The target was nitrate reductase from Pseudomonadota, possibly a single domain of it.

Target sequence: MATMEQQIMTWLREEPLHLQALTQASTQNLNDAWLAAGFVRNLVWDRLHGYTQATPLNDIDVVYFNSQDCSVETDERYEQRLKAQSPELPWSVKNQARMHERHGHMPYASSAEAMSYWVEVETAIGARMNTDGQIELNAPLGLDALFAFSITPNPRHAIPAVFAERVRSKGWLSRWPKLSVKA

Starting minibinder: MTEEEIKKIEELFDEAMTSFIRAVLSMDDSDPDDKKITLEQIERLMILYLLDFKNKVIEFLKEKKQ

Computed backbone of the complex, before any changes:
């Protein structure tokens, strides 16, 4: 039987757009870089609902970690390089090494640590293409919730108003009606 | 009104303000999946935190009238 991890890797390879994005992002040689959030989460929810056509992505979120250069200009430069290769893909590039200040956290040590504070448990998931051509996953809060038809507030983020507003504004329950919000 | 009561109300306001700002920053273009926070989202968050502040002040004042 396929593990949850193996299942996600299979689904990512079966989607031409996802495989293209993983391959193109890997050419940037960004440190500790992952295509994260809705990139993986939405695909899993699509497949669990039996949808044959992937839900369009509003963003392809590339997160990476470089504490030696936290400038926004560097993020924009990587973003432009990806857009030059694939102008049809909605790239977003964000260095996680500068994100702790907005949340009042101590500096993070990795992309995984930054992701562990994200709003929903199911959003804290990333994927990348490694140098061997294999897909790797980054799931600092595990994979169980993602396969449980749930939208779960992350206790490490702990801002209920933000969680509720994201669930409302993103339209997740309308798009994926089998999901339920956990308390 | 005592100095301690005034200080408590100031603390409730400071807590509401800090919580509102943190919520706005968490919604803004710094998190994944998020685009820039909209004016509508700011208004909804502000109403929530102002109502919470109002209710906590009212609750505190009712307790002091016992």
């Amino acid at each position: 039987m396929a593990t949850m991890e193996q299942q996600i890797m299979t689904w990512l390879r079966e989607e031409p757009l996802h495989l293209q994005a993983l391959t193109q992002a890997s050419t940037q040689n960004l440190n500790d870089a992952w295509l994260a959030a809705g990139f993986v989460r939405n695909l899993v929810w699509d497949r669990l609902h039996g949808y044959t056509q992937a839900t369009p992505l509003n963003d392809i979120d590339v997160v990476y970690f470089n504490s030696q250069d936290c400038s926004v200009e560097t993020d924009e430069r990587y973003e432009q390089r990806l857009k030059a290769q694939s102008p049809e893909l909605p790239w977003s590039v964000k260095n996680q090494a500068r994100m702790h200040e907005r949340h009042g956290h101590m500096p993070y040590a990795s992309s995984a640590e930054a992701m562990s504070y994200w709003v929903e448990v199911e959003t804290a998931i990333g994927a990348r293409m490694n140098t061997d051509g294999q897909i790797e996953l980054n799931a600092p809060l595990g994979l169980d919730a993602l396969f449980a038809f749930s939208i779960t507030p992350n206790p490490r983020h702990a801002i209920p108003a933000v969680f509720a507003e994201r669930v409302r504004s993103k339209g997740w329950l309308s798009r994926w009606p089998k999901l339920s919000v956990k308390a | 009104m005592t100095e301690e009561e005034i200080k408590k109300i100031e603390e409730l306001f400071d807590e509401a303000m800090t919580s509102f700002i943190r919520a706005v920053l968490s919604m803004d273009d710094s998190d994944p999946d998020d685009k820039k926070i909209t004016l509508e989202q700011i208004e909804r968050l502000m109403i929530l935190y102002l109502l919470d502040f109002k209710n906590k002040v009212i609750e505190f004042l009712k307790e002091k009238k016992q």

Every structure and outcome below reflects a computational prediction, not a laboratory measurement.

## Step 1: L25Q/S26F/E40W

The L25Q/S26F/E40W variant was predicted to bind far worse than the starting design. Binder S26, in helix 1, had hydrogen-bonded to target H157 and packed against V162, whereas L25 and E40 had only grazed target R102 and R168. Phenylalanine lacks serine's hydroxyl and needs more room, but the variant had no reliable pose to test that explanation. The parent was kept.

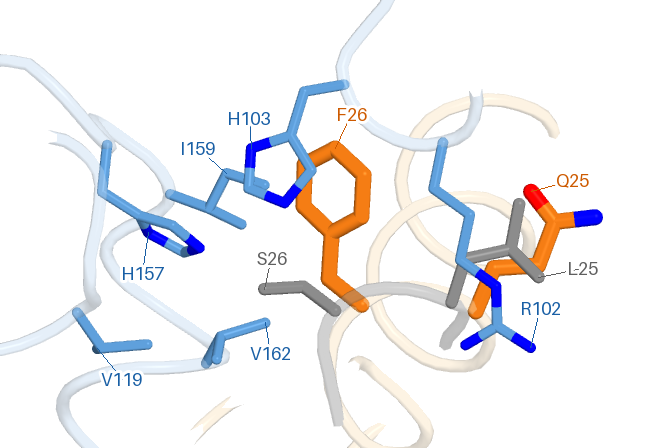
S26F and L25Q near target R102, H157 and V162, with old side chains in gray, new ones in orange and target residues in blue. Only one of the repeated predictions is pictured each time, with dashes for its possible hydrogen bonds; the text follows the consensus of the predictions, so the two can differ.

## Step 2: D29E/P32D/L45K

Predicted affinity after D29E/P32D/L45K fell sharply, and the variant could not be placed with confidence. In the parent's loop, D29 had formed a salt bridge with target K94, and P32 had rested against target A37 and W118. Binder L45, in helix 2, had touched target A161. Replacing these nonpolar contacts with charges may have been costly, although no substitution was isolated.

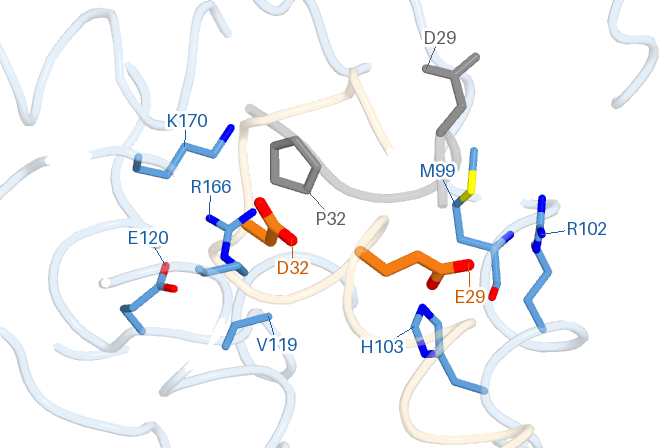
P32D and D29E laid onto the parent's pose, near target R102, V119 and R166.

## Step 3: A23G/D28E/D33M

The modelled interface after A23G/D28E/D33M was much less stable, with no dependable pose. Binder A23 had made little contact, and D28 had paired with target R102. Binder D33 had formed salt bridges with target R41 and R166 and a hydrogen bond to the G38 backbone. Uncharged methionine cannot replace those interactions, making it a plausible but unproven cause.

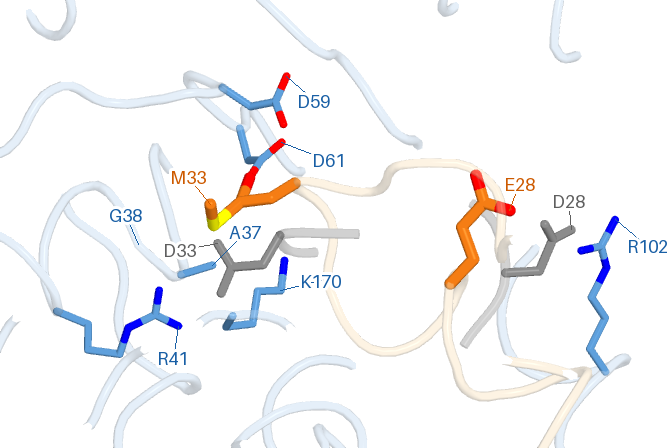
D33M and D28E near target G38, R41, D61 and R102.

## Step 4: L25D/S26G/D29W

The predicted effect of L25D/S26G/D29W on binding was strongly negative. The substitutions put a charge on binder position 25 and removed both the hydroxyl facing target H157 and the carboxylate paired with target K94. Glycine may also have loosened helix 1. Without a trustworthy pose, these possibilities could not be separated.

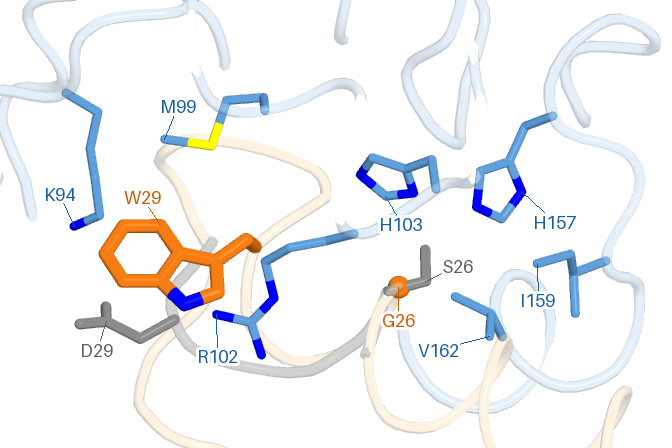
D29W and S26G laid onto the parent's pose, near target K94, H157 and V162.

## Step 5: A23D/L25Q/L45F

A23D/L25Q/L45F weakened predicted binding and left the pose uncertain. Binder A23 had lain at the edge of target I159 and V162, a nonpolar setting that may suit aspartate poorly. L25Q changed a marginal contact, and L45F enlarged the side chain against target A161. The starting design remained the parent.

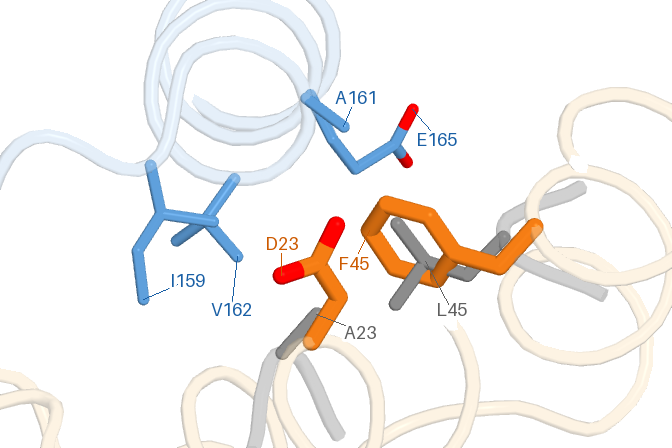
L45F and A23D near target I159, A161 and V162.

## Step 6: A23S/L48W/E63G

Introducing A23S/L48W/E63G increased the binder's predicted affinity. In helix 2, L48 had scarcely reached target A161, but W48 packed against P160, A161 and A164. A broad indole ring can cover such small nonpolar side chains well. Binder S23 stayed marginal, and position 63 had no consistent contact before or after. The contacts suggested a role for W48, but its share was not isolated. All three substitutions were carried forward.

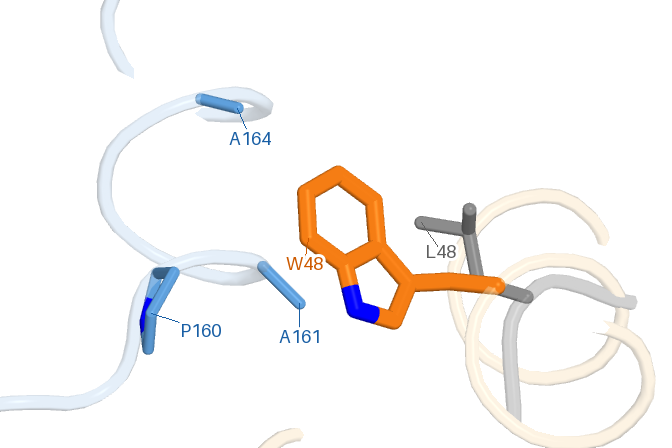
L48W beside target P160, A161 and A164.

## Step 7: D34S

The D34S variant was predicted to bind better and became the parent. In the binder loop, D34 had formed salt bridges with target R166 and K170, while S34 hydrogen-bonded to R166. Binder D31 also gained packing against target V119. A small neutral residue may have eased the crowding of charges in this acidic loop, outweighing the lost salt bridges.

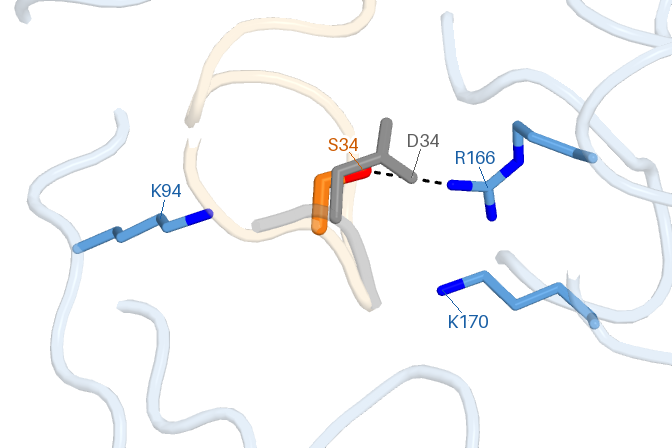
D34S near target K94, R166 and K170.

## Step 8: D29Y/K35Y/E40K

Computed affinity after D29Y/K35Y/E40K was greatly reduced, and no convincing pose emerged. Binder K35 and E40 had made little or no contact in this parent, whereas D29 had paired with target K94. Losing that salt bridge was a possible cause, though the other substitutions could have contributed.

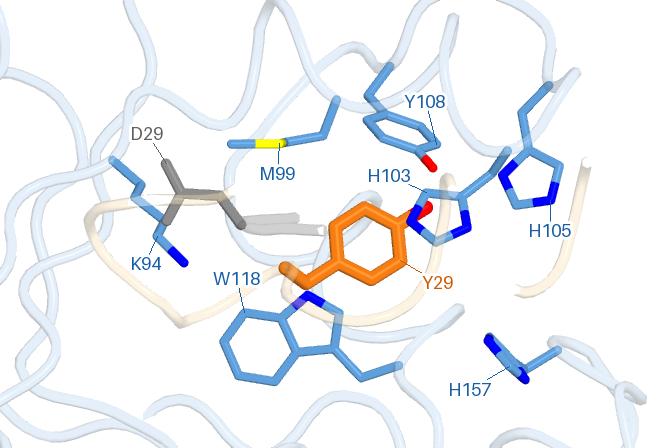
D29Y laid onto the parent's pose, near target K94, M99 and H103.

## Step 9: M27I/S30P/E40R

The interface after M27I/S30P/E40R was predicted to be far less stable. Binder I27 retained methionine's packing against target V162 and E165 and added a backbone hydrogen bond to R166. P30 traded serine's hydrogen bond to target R102 for packing on W118, and R40 found no steady partner. The binder shifted, losing the links from its S26, D28 and D29 to target H157, R102 and K94. The new contacts apparently did not compensate.

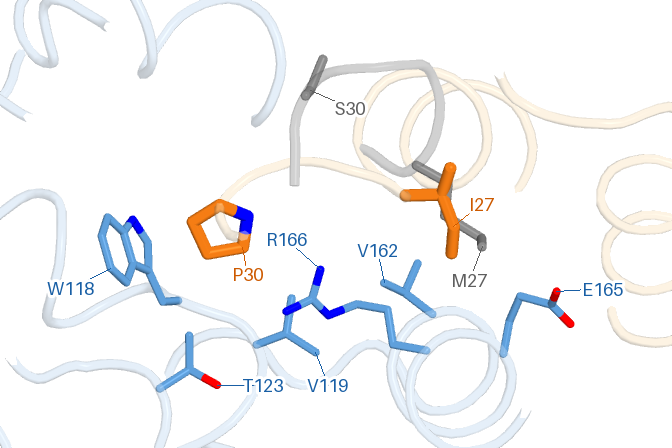
S30P and M27I near target W118, V162, E165 and R166, with the parent laid onto the new pose.

## Step 10: M27L

M27L had a large negative effect on predicted binding. At the end of helix 1, L27 still packed against target V162 and E165 and also reached R166. Despite small gains elsewhere, binder D31 lost contact with target V119, and P32 with A37 and T123. A branched side chain may have seated the adjoining loop less well than flexible methionine, though these changes hardly explained so large a drop.

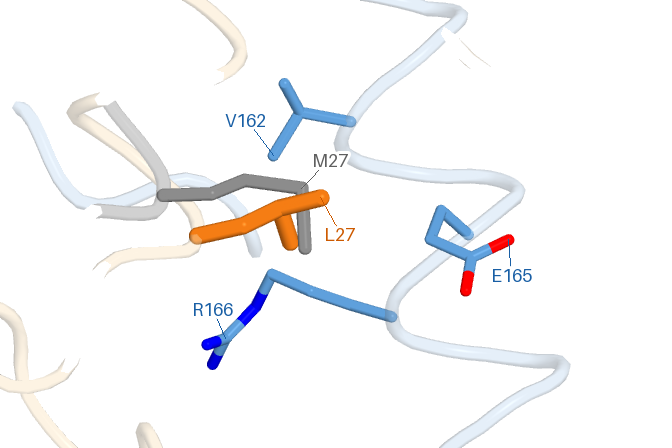
M27L beside target V162, E165 and R166.

## Step 11: M27Y/P32W/S34K

The predicted consequence of M27Y/P32W/S34K was greatly weakened binding. Binder Y27 packed on target E165 and R166 but left V162. W32 lay against target K94, giving up proline's place by A37, W118 and T123, and K34 lost serine's hydrogen bond to target R166. The pose shifted, breaking links to target H157, R102 and K94. The larger side chains probably did not fit the original arrangement.

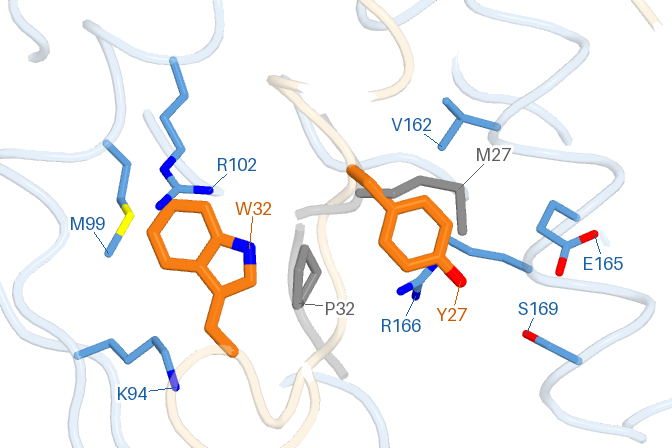
P32W and M27Y near target K94, E165 and R166, with the parent laid onto the new pose.

## Step 12: D31H

Introducing D31H decreased predicted affinity, so the parent was kept. In the loop, D31 had packed against target V119, while H31 touched H103 and W118 as well. The contacts did not explain the decline. Aspartate's charge or smaller size may have suited the loop better among the target's basic residues.

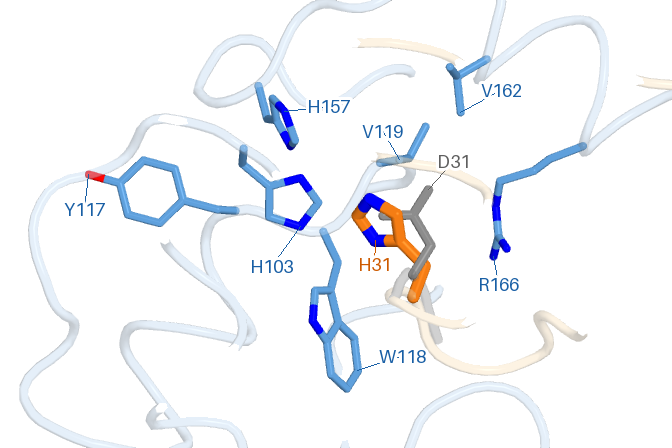
D31H near target H103, W118 and V119.

## Step 13: D33E

The D33E variant bound better in the model and became the parent. Binder E33 kept the salt bridges to target R41 and R166 and the hydrogen bond to the G38 backbone. It added packing on target A37 and no longer sat close to the like-charged D59, although D61 remained near. The extra methylene may have positioned the charge more favorably. Binder S30 gained a hydrogen bond to target H103, while P32, Q41 and L45 lost some packing.

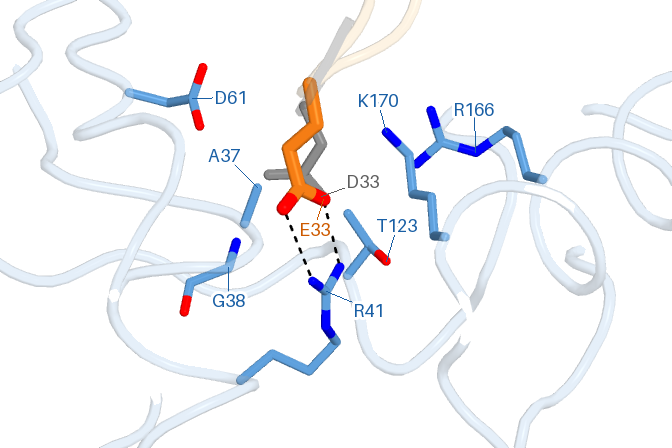
D33E among target A37, G38, R41, D61 and R166.

## Step 14: L25M

Predicted affinity after L25M was essentially unchanged. Like leucine in this parent, binder M25 packed against target R102 and hydrogen-bonded to it through the backbone. Either nonpolar side chain seemed adequate, and L25 was retained.

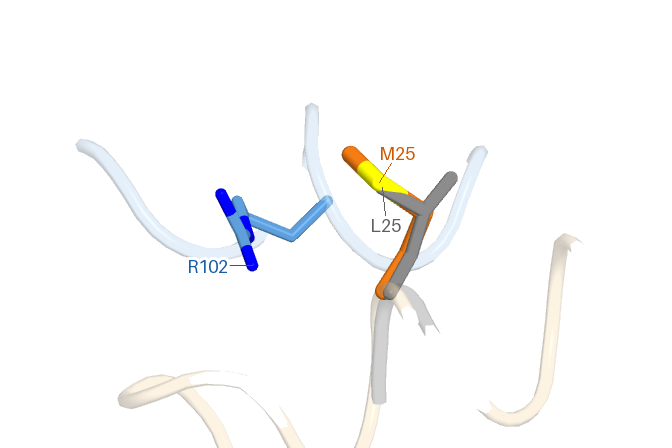
L25M beside target R102.

## Step 15: S30G

The modelled interface after S30G was less stable. Binder S30 had hydrogen-bonded to target H103, but G30 only brushed M99, R102 and H103. Binder E33 also lost its salt bridge to target R166, and S34 its backbone bond to target K94. Removing the hydroxyl and adding flexibility may have loosened the loop. Serine was kept.

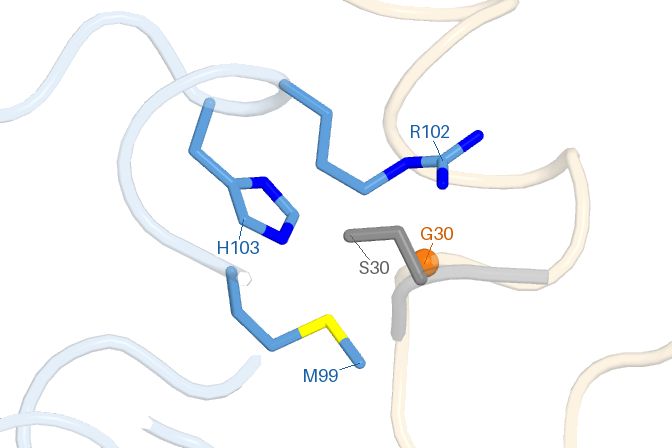
S30G near target M99, R102 and H103.

## Step 16: S30K/S34Q/W48N

The computed effect of S30K/S34Q/W48N on binding was heavily negative. Binder K30 packed against target R102 but lost the hydrogen bond to H103, and Q34 lost the backbone bond to target K94. N48 barely reached target A161, uncovering the patch that tryptophan had occupied. The backbone bonds from binder L25 and D28 to target R102 also disappeared. Both the loop and helix 2 lost contacts, so no single substitution could be blamed.

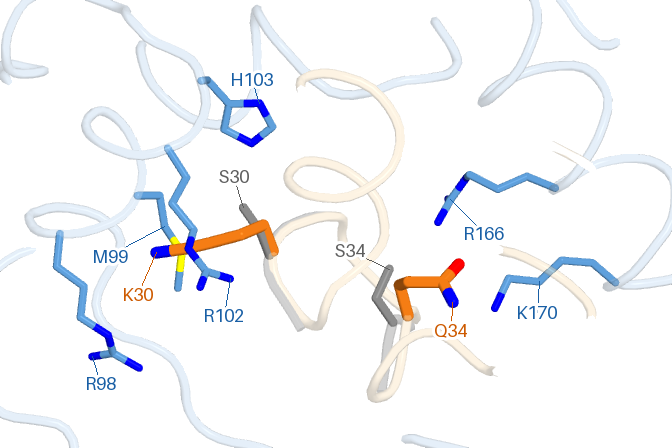
S30K and S34Q near target R102, H103, R166 and K170.

## Step 17: L25R

L25R preserved predicted binding, and the parent was kept. Binder R25 retained the backbone hydrogen bond to target R102 but not leucine's packing, suggesting that this side chain mattered little. Binder E33 lost its salt bridge to target R166 without an evident penalty, so that loss alone was unlikely to explain the result of S30G.

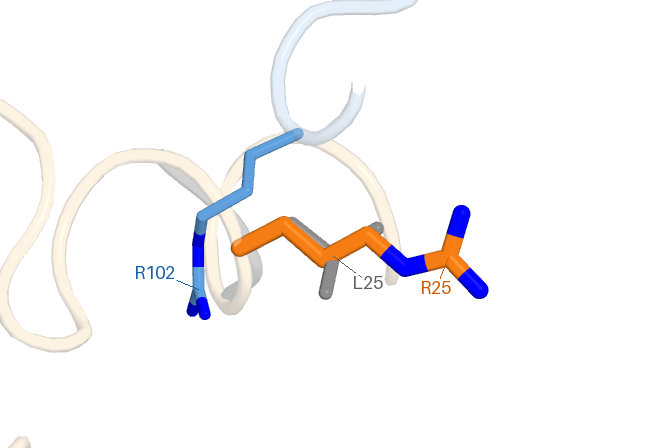
L25R beside target R102.

## The final design

The best design came from step 13 and carried A23S/D33E/D34S/L48W/E63G. Its interface was modelled with confidence, and it was predicted to bind far better than the starting design.

Final sequence: MTEEEIKKIEELFDEAMTSFIRSVLSMDDSDPESKKITLEQIERLMIWYLLDFKNKVIEFLKGKKQ

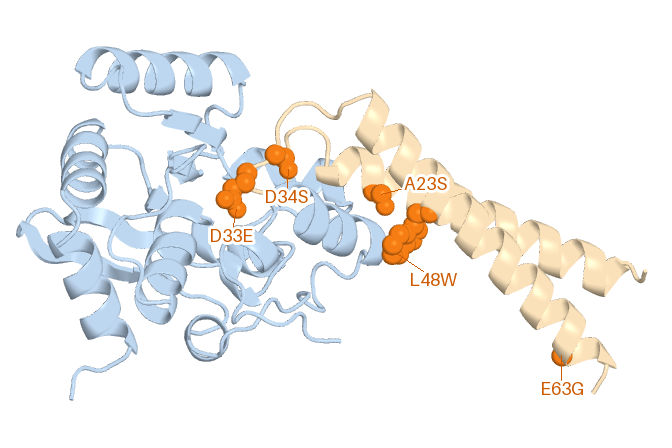
The whole final complex, with the target in pale blue, the binder in pale orange and side chains that differ from the start as orange spheres.

## What the target wants

The predictions favored an acidic binder loop against the target's basic residues, with D28 facing R102, D29 facing K94 and E33 facing R41 and R166. Glutamate outperformed aspartate at binder position 33, and neutral serine outperformed aspartate at 34. Serine was also preferred at 30, near target H103, and aspartate over histidine at 31. Binder P32 packed against target W118 and T123, though it was never changed alone.

On the helices, the predictions favored methionine at binder position 27, against target V162 and E165, where even leucine was costly. The best design also placed S26 by target H157, R44 by E165 and a large aromatic residue, W48, over P160, A161 and A164, although their individual contributions were not isolated. Binder position 25 tolerated leucine, methionine or arginine.

The predictions argued against branched or aromatic residues at 27 and glycine at 30. Less certainly, because they came in combinations, they disfavored bulky replacements in the loop and removal of the acids at 29 and 33. Extra contacts did not guarantee better predicted binding, and substitutions that disturbed the seating of the loop generally fared poorly.